Designing a minibinder against YbeY

Target, the endoribonuclease YbeY from Coriobacteriia: MAVTVLISSDEGLEAPIGEDEIMRIAAFVLEREGIEIPVELSVSFVGASEMRDLNRSWRGIDEPTDVLSFECDRPDSKDSLAGRPGCEQPLELGDVILAPEIIAAQATGFKNTAADECRLMLVHGLLHLLGWDHIAEEDAEAMEAREDELLRGLGRQRDARRPIAIAPTTRHPRRTETEGSSCDTGL

Starting binder, 86 residues: SFDGLYEFLRENLSDPVKAEFLEILDRQLGKILARPPVSGKNHQQRLERLESTMRGQADNWNEYRRENGIAPDDVAAMKAWLDAAQ

This is the structural model for those sequences.
């Protein structure tokens, strides 16, 4: 299974986790979610001011936020010609946009590392690209449980000899970035 | 450019299959325009990829239908081919 992750950061921003880890998290999550076709997605790190502008312009919410997801095609979509056998073009899942400044501030409030908070936000954004939502309470509980499961699996993969440094996900769902997904009615 | 794409589809697909490809193109353009142009990807790159995909899949459809003895205007077979993409 081939996963292409286009990673970018605005000039002067430092992502809380490295590009190799972002690639590994995306591959792990997609594999665990049963994705067997070639896919592409983007992960972009932007400043708090730009995140506020994106949230305002594309979601109508004039507030900074920690993560936004813009869903494009789901793996079971019949709308796209990409990702098919004999096609070189991968299926485009969409974009995950992260604000490392806001993520670091949230991590402090939850007594968590910025890296662990970023891992959580990335997993959260990836699940939204795959059609998960948290509008209804039952869906939110299911999504949080899946996030915990994935984060525990990632922690074991990253360092089986270390204690798992995963923040509790009971502080999710946040009523922020993922409600504003453009391709998902889970606004 | 998309002028060249439209000409390519007209020259290489039957009218009813071309109409289906144009509907797919229109929906995919709408998705591109609904997404912000964030760092590392922009609308031009997305449009270029869409054009390349449409050209490639028109060729793949024609190859598939010829290999399987399918009429070039058989929209139901083309849709079944799309559905079998997994």
């Amino acid at each position: 299974m081939a996963v292409t992750v286009l990673i970018s950061s605005d000039e002067g921003l430092e992502a809380p986790i490295g590009e190799d880890e972002i690639m590994r998290i995306a591959a792990f999550v997609l594999e665990r979610e049963g994705i067997e076709i070639p896919v592409e997605l983007s992960v972009s790190f932007v400043g708090a001011s730009e995140m506020r502008d994106l949230n305002r312009s594309w979601r109508g919410i004039d507030e900074p936020t920690d993560v936004l997801s813009f869903e494009c095609d789901r793996p079971d979509s019949k709308d796209s010609l990409a990702g098919r056998p004999g096609c070189e073009q991968p299926l485009e899942l969409g974009d995950v946009i992260l604000a490392p400044e806001i993520i670091a501030a949230q991590a402090t409030g939850f007594k968590n590392t910025a890296a662990d908070e970023c891992r959580l936000m990335l997993v959260h954004g990836l699940l939204h690209l795959l059609g998960w939502d948290h509008i209804a309470e039952e869906d939110a509980e299911a999504m949080e449980a899946r996030e915990d499961e994935l984060l525990r699996g990632l922690g074991r993969q990253r360092d089986a000899r270390r204690p798992i440094a995963i923040a509790p996900t009971t502080r999710h769902p946040r009523r922020t970035e993922t409600e504003g997904s453009s391709c998902d009615t889970g606004l | 450019s998309f002028d060249g794409l439209y000409e390519f589809l007209r020259e290489n697909l039957s009218d009813p299959v071309k109409a289906e490809f144009l509907e797919i193109l229109d929906r995919q353009l709408g998705k591109i325009l609904a997404r912000p142009p964030v760092s590392g990807k922009n609308h031009q790159q997305r449009l270029e990829r869409l054009e390349s995909t449409m050209r490639g899949q028109a060729d793949n459809w024609n190859e598939y239908r010829r290999e399987n003895g399918i009429a070039p205007d058989d929209v139901a077979a083309m849709k079944a081919w799309l559905d079998a993409a997994q």

The target site includes acidic residues (Glu40, Asp73, Asp79, Glu92, Asp95), hydrophobic ones (Leu54, Trp58, Phe70, Ile97) and a loop carrying Leu81 and Arg84. All structures and binding effects here are computed, and confirming them would take experiments. Edits name binder residues. Each candidate is built from and compared with the running best, initially the starting binder.

Would you expect Arg35Ile/Met54Gly to help this binder engage the target? Loop residue Arg35 forms salt bridges with target Glu92 and Asp95, while Met54 in helix 3 grazes target Leu81. No, the pair should hinder engagement. Isoleucine cannot form those bridges and glycine tends to destabilize helices, so either could be responsible.

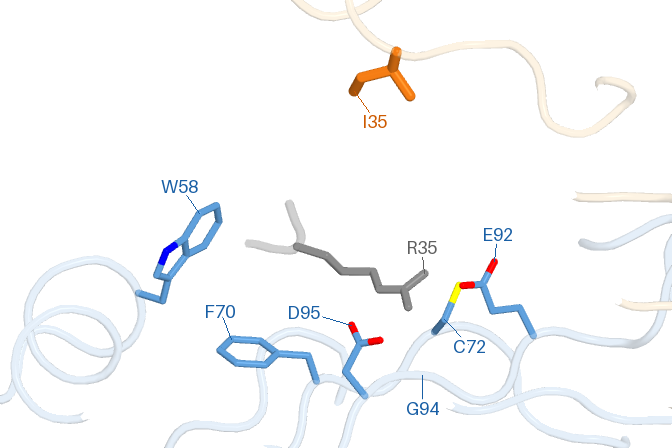
Arg35Ile, overlaid on the earlier pose near target Glu92 and Asp95, with the old side chain gray, the new one orange and target residues blue. Throughout, dashed lines are the polar contacts of just the one model drawn; the description keeps to bonds found in a majority of the models.

Is Ile24Val/Arg35Lys/Lys41Glu favourable or unfavourable for binding? Besides the bridging Arg35, it changes Ile24 in helix 2, which rests against target Leu81, and Lys41 in helix 3, which pairs with target Glu40. The prediction is unfavourable. Position 35 stays positive, but the reversed charge at 41 may repel Glu40.

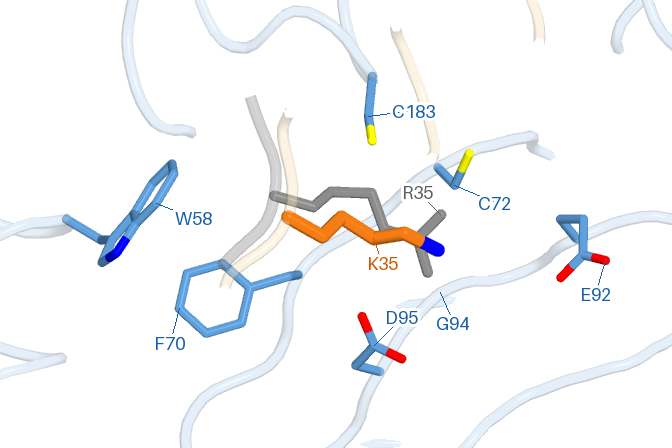
Arg35Lys near target Cys72, Glu92 and Asp95.

Is there any binding benefit from Gln28Lys/Ala85Gln? Gln28 in helix 2 hydrogen-bonds to the backbone of target Asp79, and Ala85 in helix 4 touches target Arg84. None; the pair is a predicted liability. The longer side chains may fit poorly against this loop, though no reliable model shows how they sit.

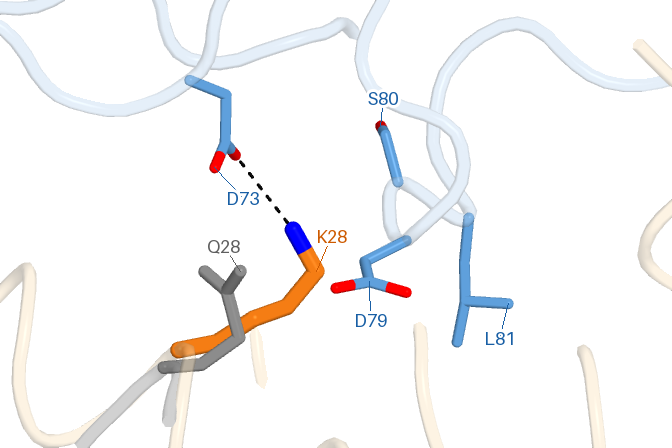
Gln28Lys near target Asp79 and Leu81.

Would you expect Lys31His/Trp81Tyr to help? Lys31 in helix 2 bridges target Asp73 and Asp79, while Trp81 in helix 4 only brushes target Arg84. No, engagement should suffer. Histidine is shorter than lysine and mostly uncharged, so it probably serves the aspartates less well.

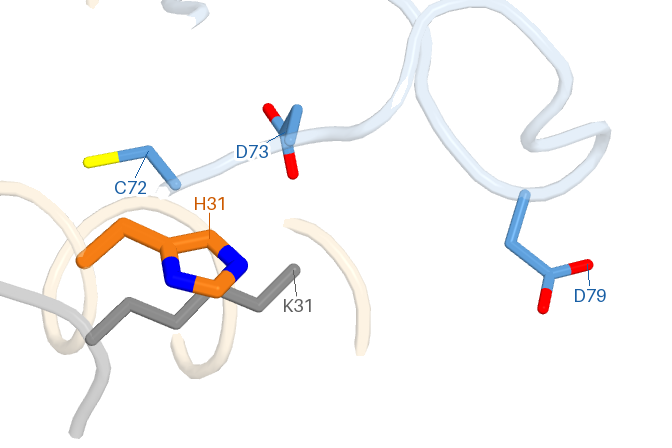
Lys31His near target Cys72, Asp73 and Asp79.

Is Leu33Val/Lys41Glu/Met54Leu favourable or unfavourable? Leu33 in helix 2 and Met54 lightly touch target Trp58 and Leu81, respectively, and Lys41 pairs with target Glu40. It is computed to be unfavourable. Repulsion at position 41 is again plausible, although that edit is never tested alone.

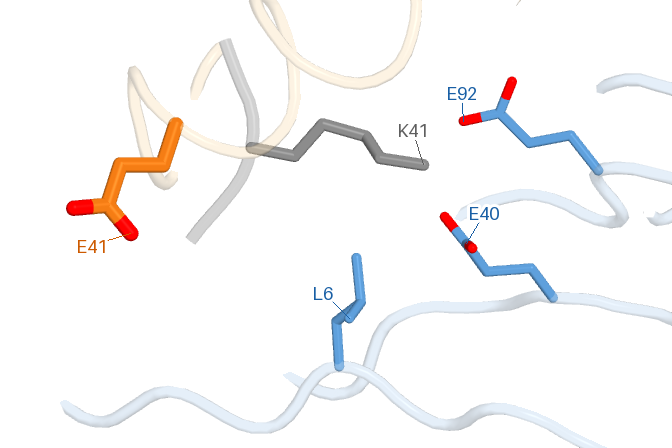
Lys41Glu near target Leu6, Glu40 and Glu92.

Does any benefit come from Ala34Val/Arg35Ile/Ser39Arg? Near Arg35 and its salt bridges, Ala34 in helix 2 skims target Trp58, and loop residue Ser39 skims target Ser8 and Ser44. None; this is a modelled liability. An arginine at 39 apparently does not make up for losing the one at 35.

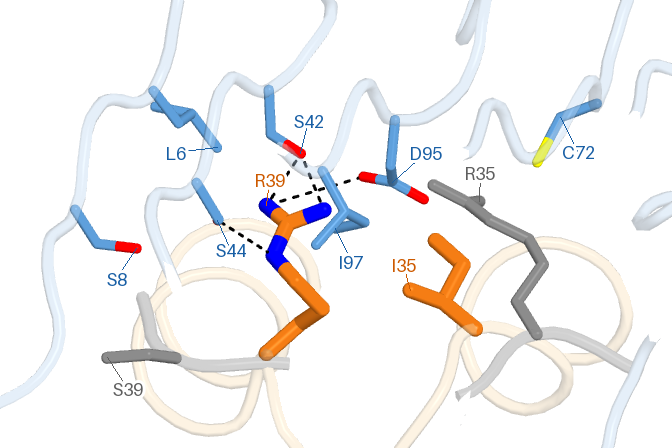
Arg35Ile and Ser39Arg near target Ser8, Ser44 and Asp95.

Would you expect Pro36Thr/Ser39Tyr to improve engagement? In the binder's loop, Pro36 lies against target Leu54, Trp58 and Phe70, whereas Ser39 makes only marginal contact. No, it should hinder engagement. Polar threonine may suit that hydrophobic patch poorly, or tyrosine may crowd position 39.

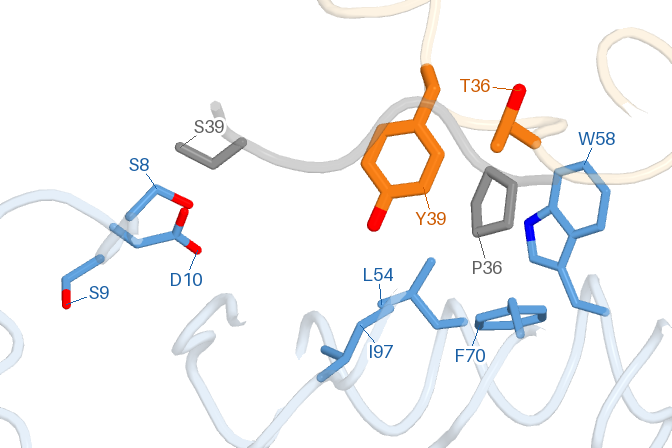
Pro36Thr and Ser39Tyr, overlaid on the earlier pose near target Ser8, Leu54, Trp58 and Phe70.

Is Pro37Leu/Leu82Val favourable or unfavourable? Loop residue Pro37 grazes target Trp58, and Leu82 in helix 4 meets target Arg84 through packing and a backbone hydrogen bond. Neither; the prediction is about neutral. The modelled placement is too uncertain to say why, and the starting binder remains the running best.

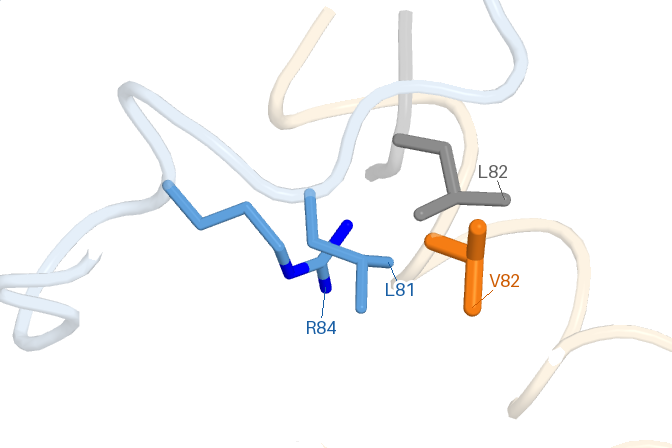
Leu82Val near target Leu81 and Arg84.

Is there any benefit from Pro36Tyr/Leu82Tyr? Pro36 sits on the target's hydrophobic patch and Leu82 against its Arg84. Yes, a predicted benefit, and this becomes the running best. The binder shifts: Tyr36 leaves target Trp58, keeps Leu54 and Phe70, and reaches Ser44, Val46, Asp95 and Ile97. It also hydrogen-bonds to target Glu50 and, through its backbone, Asp95. Tyr82 retains the Arg84 contacts. Broader coverage at 36 may explain the gain, but neither edit is isolated.

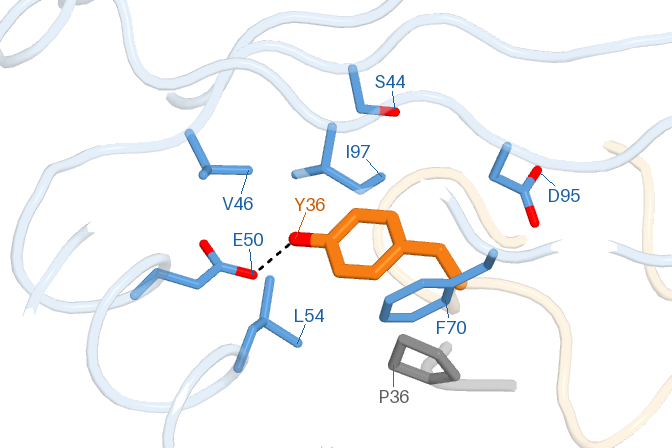
Pro36Tyr near target Glu50, Leu54, Phe70 and Ile97.

Would you expect Lys18Gly/Asn42Ile/Thr53Gln to help? Lys18 in helix 2 has no lasting target contact. In helix 3, Asn42 touches target Leu6, while Thr53 contacts target Leu81 and Cys87 and hydrogen-bonds to Gln89. No, it should greatly hinder engagement. Glutamine may be too long for the space at 53, and glycine may loosen helix 2.

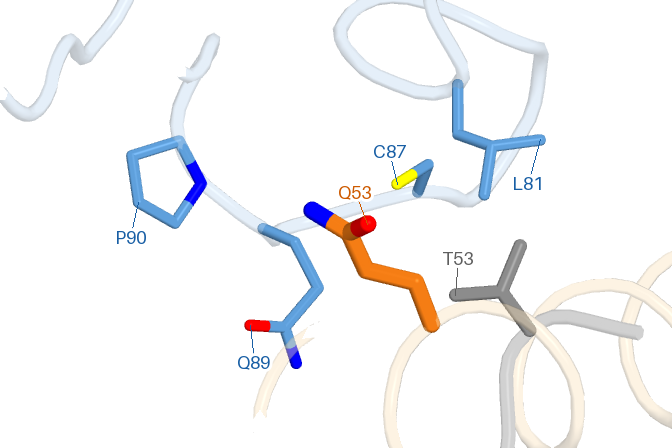
Thr53Gln near target Leu81, Cys87 and Gln89.

Is Arg49His/Trp81Tyr favourable or unfavourable? Arg49 in helix 3 bridges target Glu40 and Glu92 and lies along Gln89 and Pro90; the binder's Trp81 hardly reaches target Arg84. The prediction is strongly unfavourable. Histidine likely lacks the reach and charge to hold both glutamates.

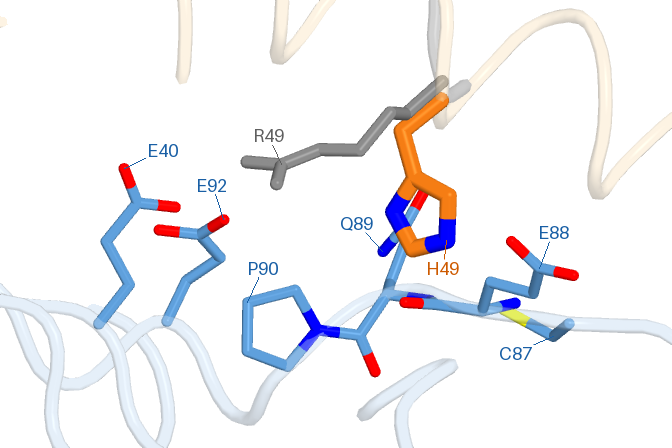
Arg49His, overlaid on the earlier pose near target Glu40, Gln89 and Glu92.

Does Gln28Met/Arg35Leu/Asn42Glu bring any benefit? Gln28 contacts target Asp79 and Leu81, Arg35 bridges target Glu92 and Asp95, and Asn42 meets target Leu6. None; it is a large predicted liability. Probable costs include the lost polar groups at 28 and 35 and a new charge beside a leucine.

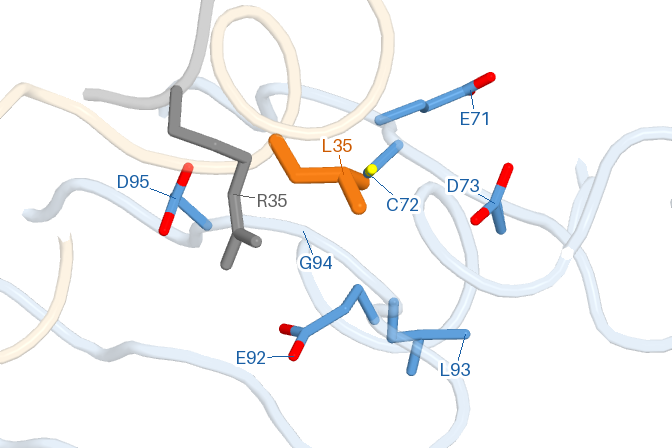
Arg35Leu, overlaid on the earlier pose near target Glu92, Gly94 and Asp95.

Would you expect Lys31Arg/Arg46Asn to aid engagement? Lys31 pairs with target Asp73 and Asp79, and Arg46 in helix 3 now pairs with target Glu92. No, engagement should be far poorer. Asparagine removes a charge facing an acidic surface, and arginine, though still positive, may not fit where lysine does.

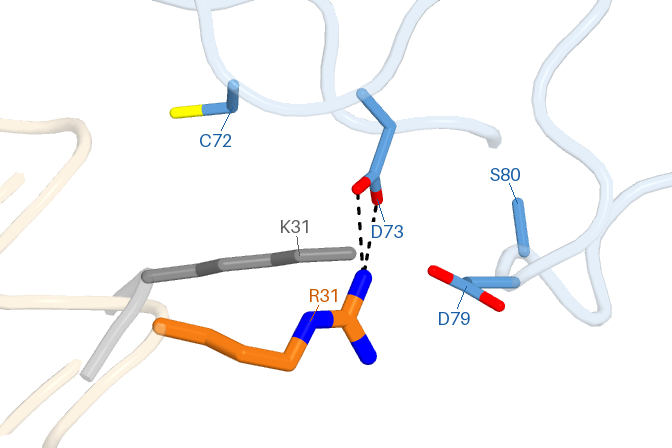
Lys31Arg near target Asp73 and Asp79.

Is Arg27His/Gln28Trp/Arg35Asn favourable or unfavourable? In helix 2, Arg27 forms a salt bridge with target Asp79 and Gln28 bonds to its backbone; Arg35 holds target Glu92 and Asp95. It is computed to be highly unfavourable. Removing two arginines from acidic partners is a likely cause, perhaps compounded by tryptophan's bulk.

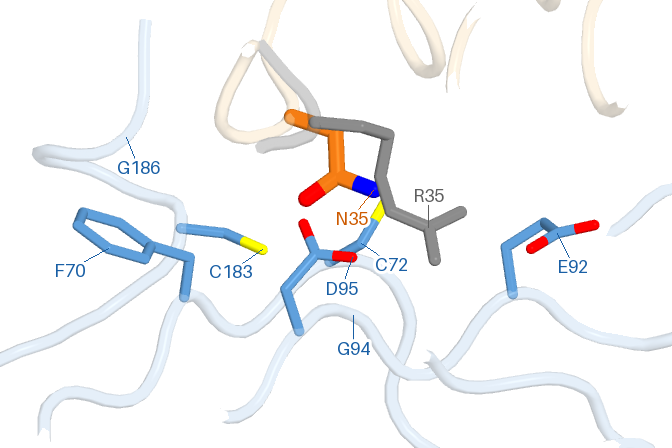
Arg35Asn near target Phe70, Glu92 and Asp95.

Is there any benefit from Asn42Ile/Asp83Leu? Asn42 rests on target Leu6, while Asp83 in helix 4 makes no consistent target contact. Yes, a large predicted benefit, and both edits enter the running best. Ile42 still touches Leu6, Leu83 gains no regular partner, and the binder's Arg46 switches from target Glu92 to Asp95. Isoleucine plausibly suits a leucine neighbour better, and dropping an aspartate may ease repulsion from the acidic site. Asn42Ile also appears in the much poorer Lys18Gly/Asn42Ile/Thr53Gln, which casts suspicion on its companions there.

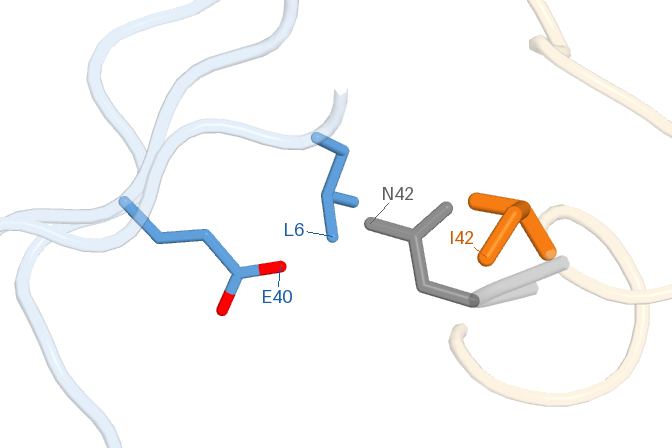
Asn42Ile near target Leu6 and Glu40.

Would you expect Tyr36Pro/Asn60Ala/Tyr82Trp to help? Tyr36 covers the hydrophobic patch and bonds to target Glu50, Asn60 in helix 3 bonds to the backbone of target Pro85, and Tyr82 lies against target Leu81 and Arg84. Yes, it should help, and it becomes the running best. Pro36 gives up the hydrogen bonds but regains target Trp58, while the binder's Val38 settles against target Leu54 and Ile97. Ala60 has no stable contact, and Trp82 keeps tyrosine's partners. The larger ring at 82 or the repacked loop may outweigh the lost bonds, but the contacts do not settle this.

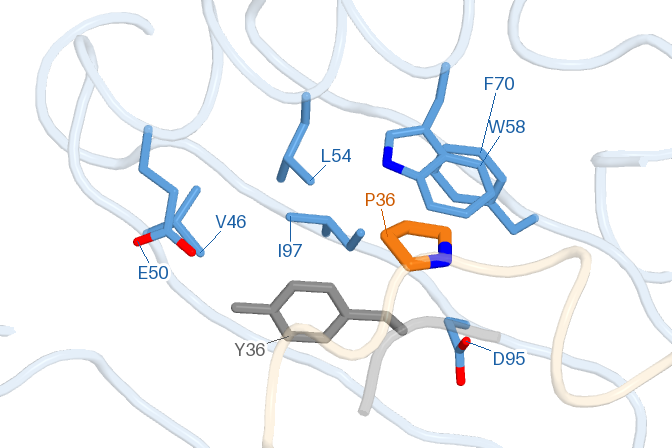
Tyr36Pro near target Glu50, Leu54, Trp58 and Phe70.

The best design overall carries Asn42Ile/Asn60Ala/Leu82Trp/Asp83Leu and is predicted to bind far better than the start: SFDGLYEFLRENLSDPVKAEFLEILDRQLGKILARPPVSGKIHQQRLERLESTMRGQADAWNEYRRENGIAPDDVAAMKAWWLAAQ

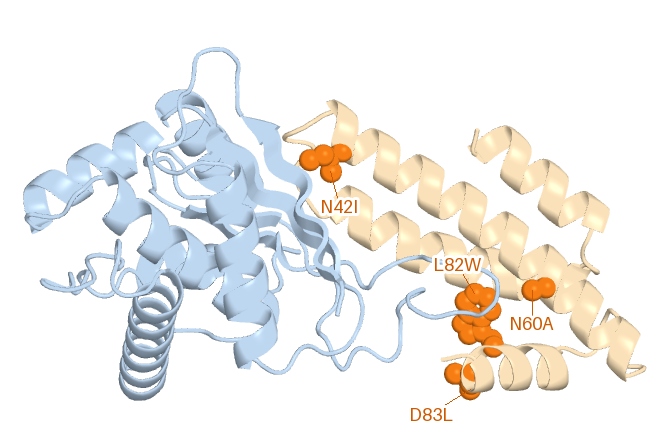
The final complex, with the target pale blue, the binder pale orange and side chains that differ from the start as orange spheres.

The predictions favour a binder that meets this target's acids with positive side chains: Arg27 at Asp79, Lys31 at Asp73 and Asp79, Arg35 at Glu92 and Asp95, Arg46 at Asp95, and Arg49 at Glu40 and Glu92. Around these they favour hydrophobic packing, with isoleucine at 42 against target Leu6, proline or tyrosine at 36 against target Leu54 and Phe70, and an aromatic ring at 82 against target Leu81 and Arg84. The binder's Gln28 and Thr53 add hydrogen bonds to the target's loop.

The predictions disfavour candidates that remove those positive charges, put glutamate at 41 or 42, or introduce glycine into a helix. Even candidates exchanging lysine and arginine at 31 or 35 fare worse. Since every candidate combines edits, each preference at a single position remains an inference.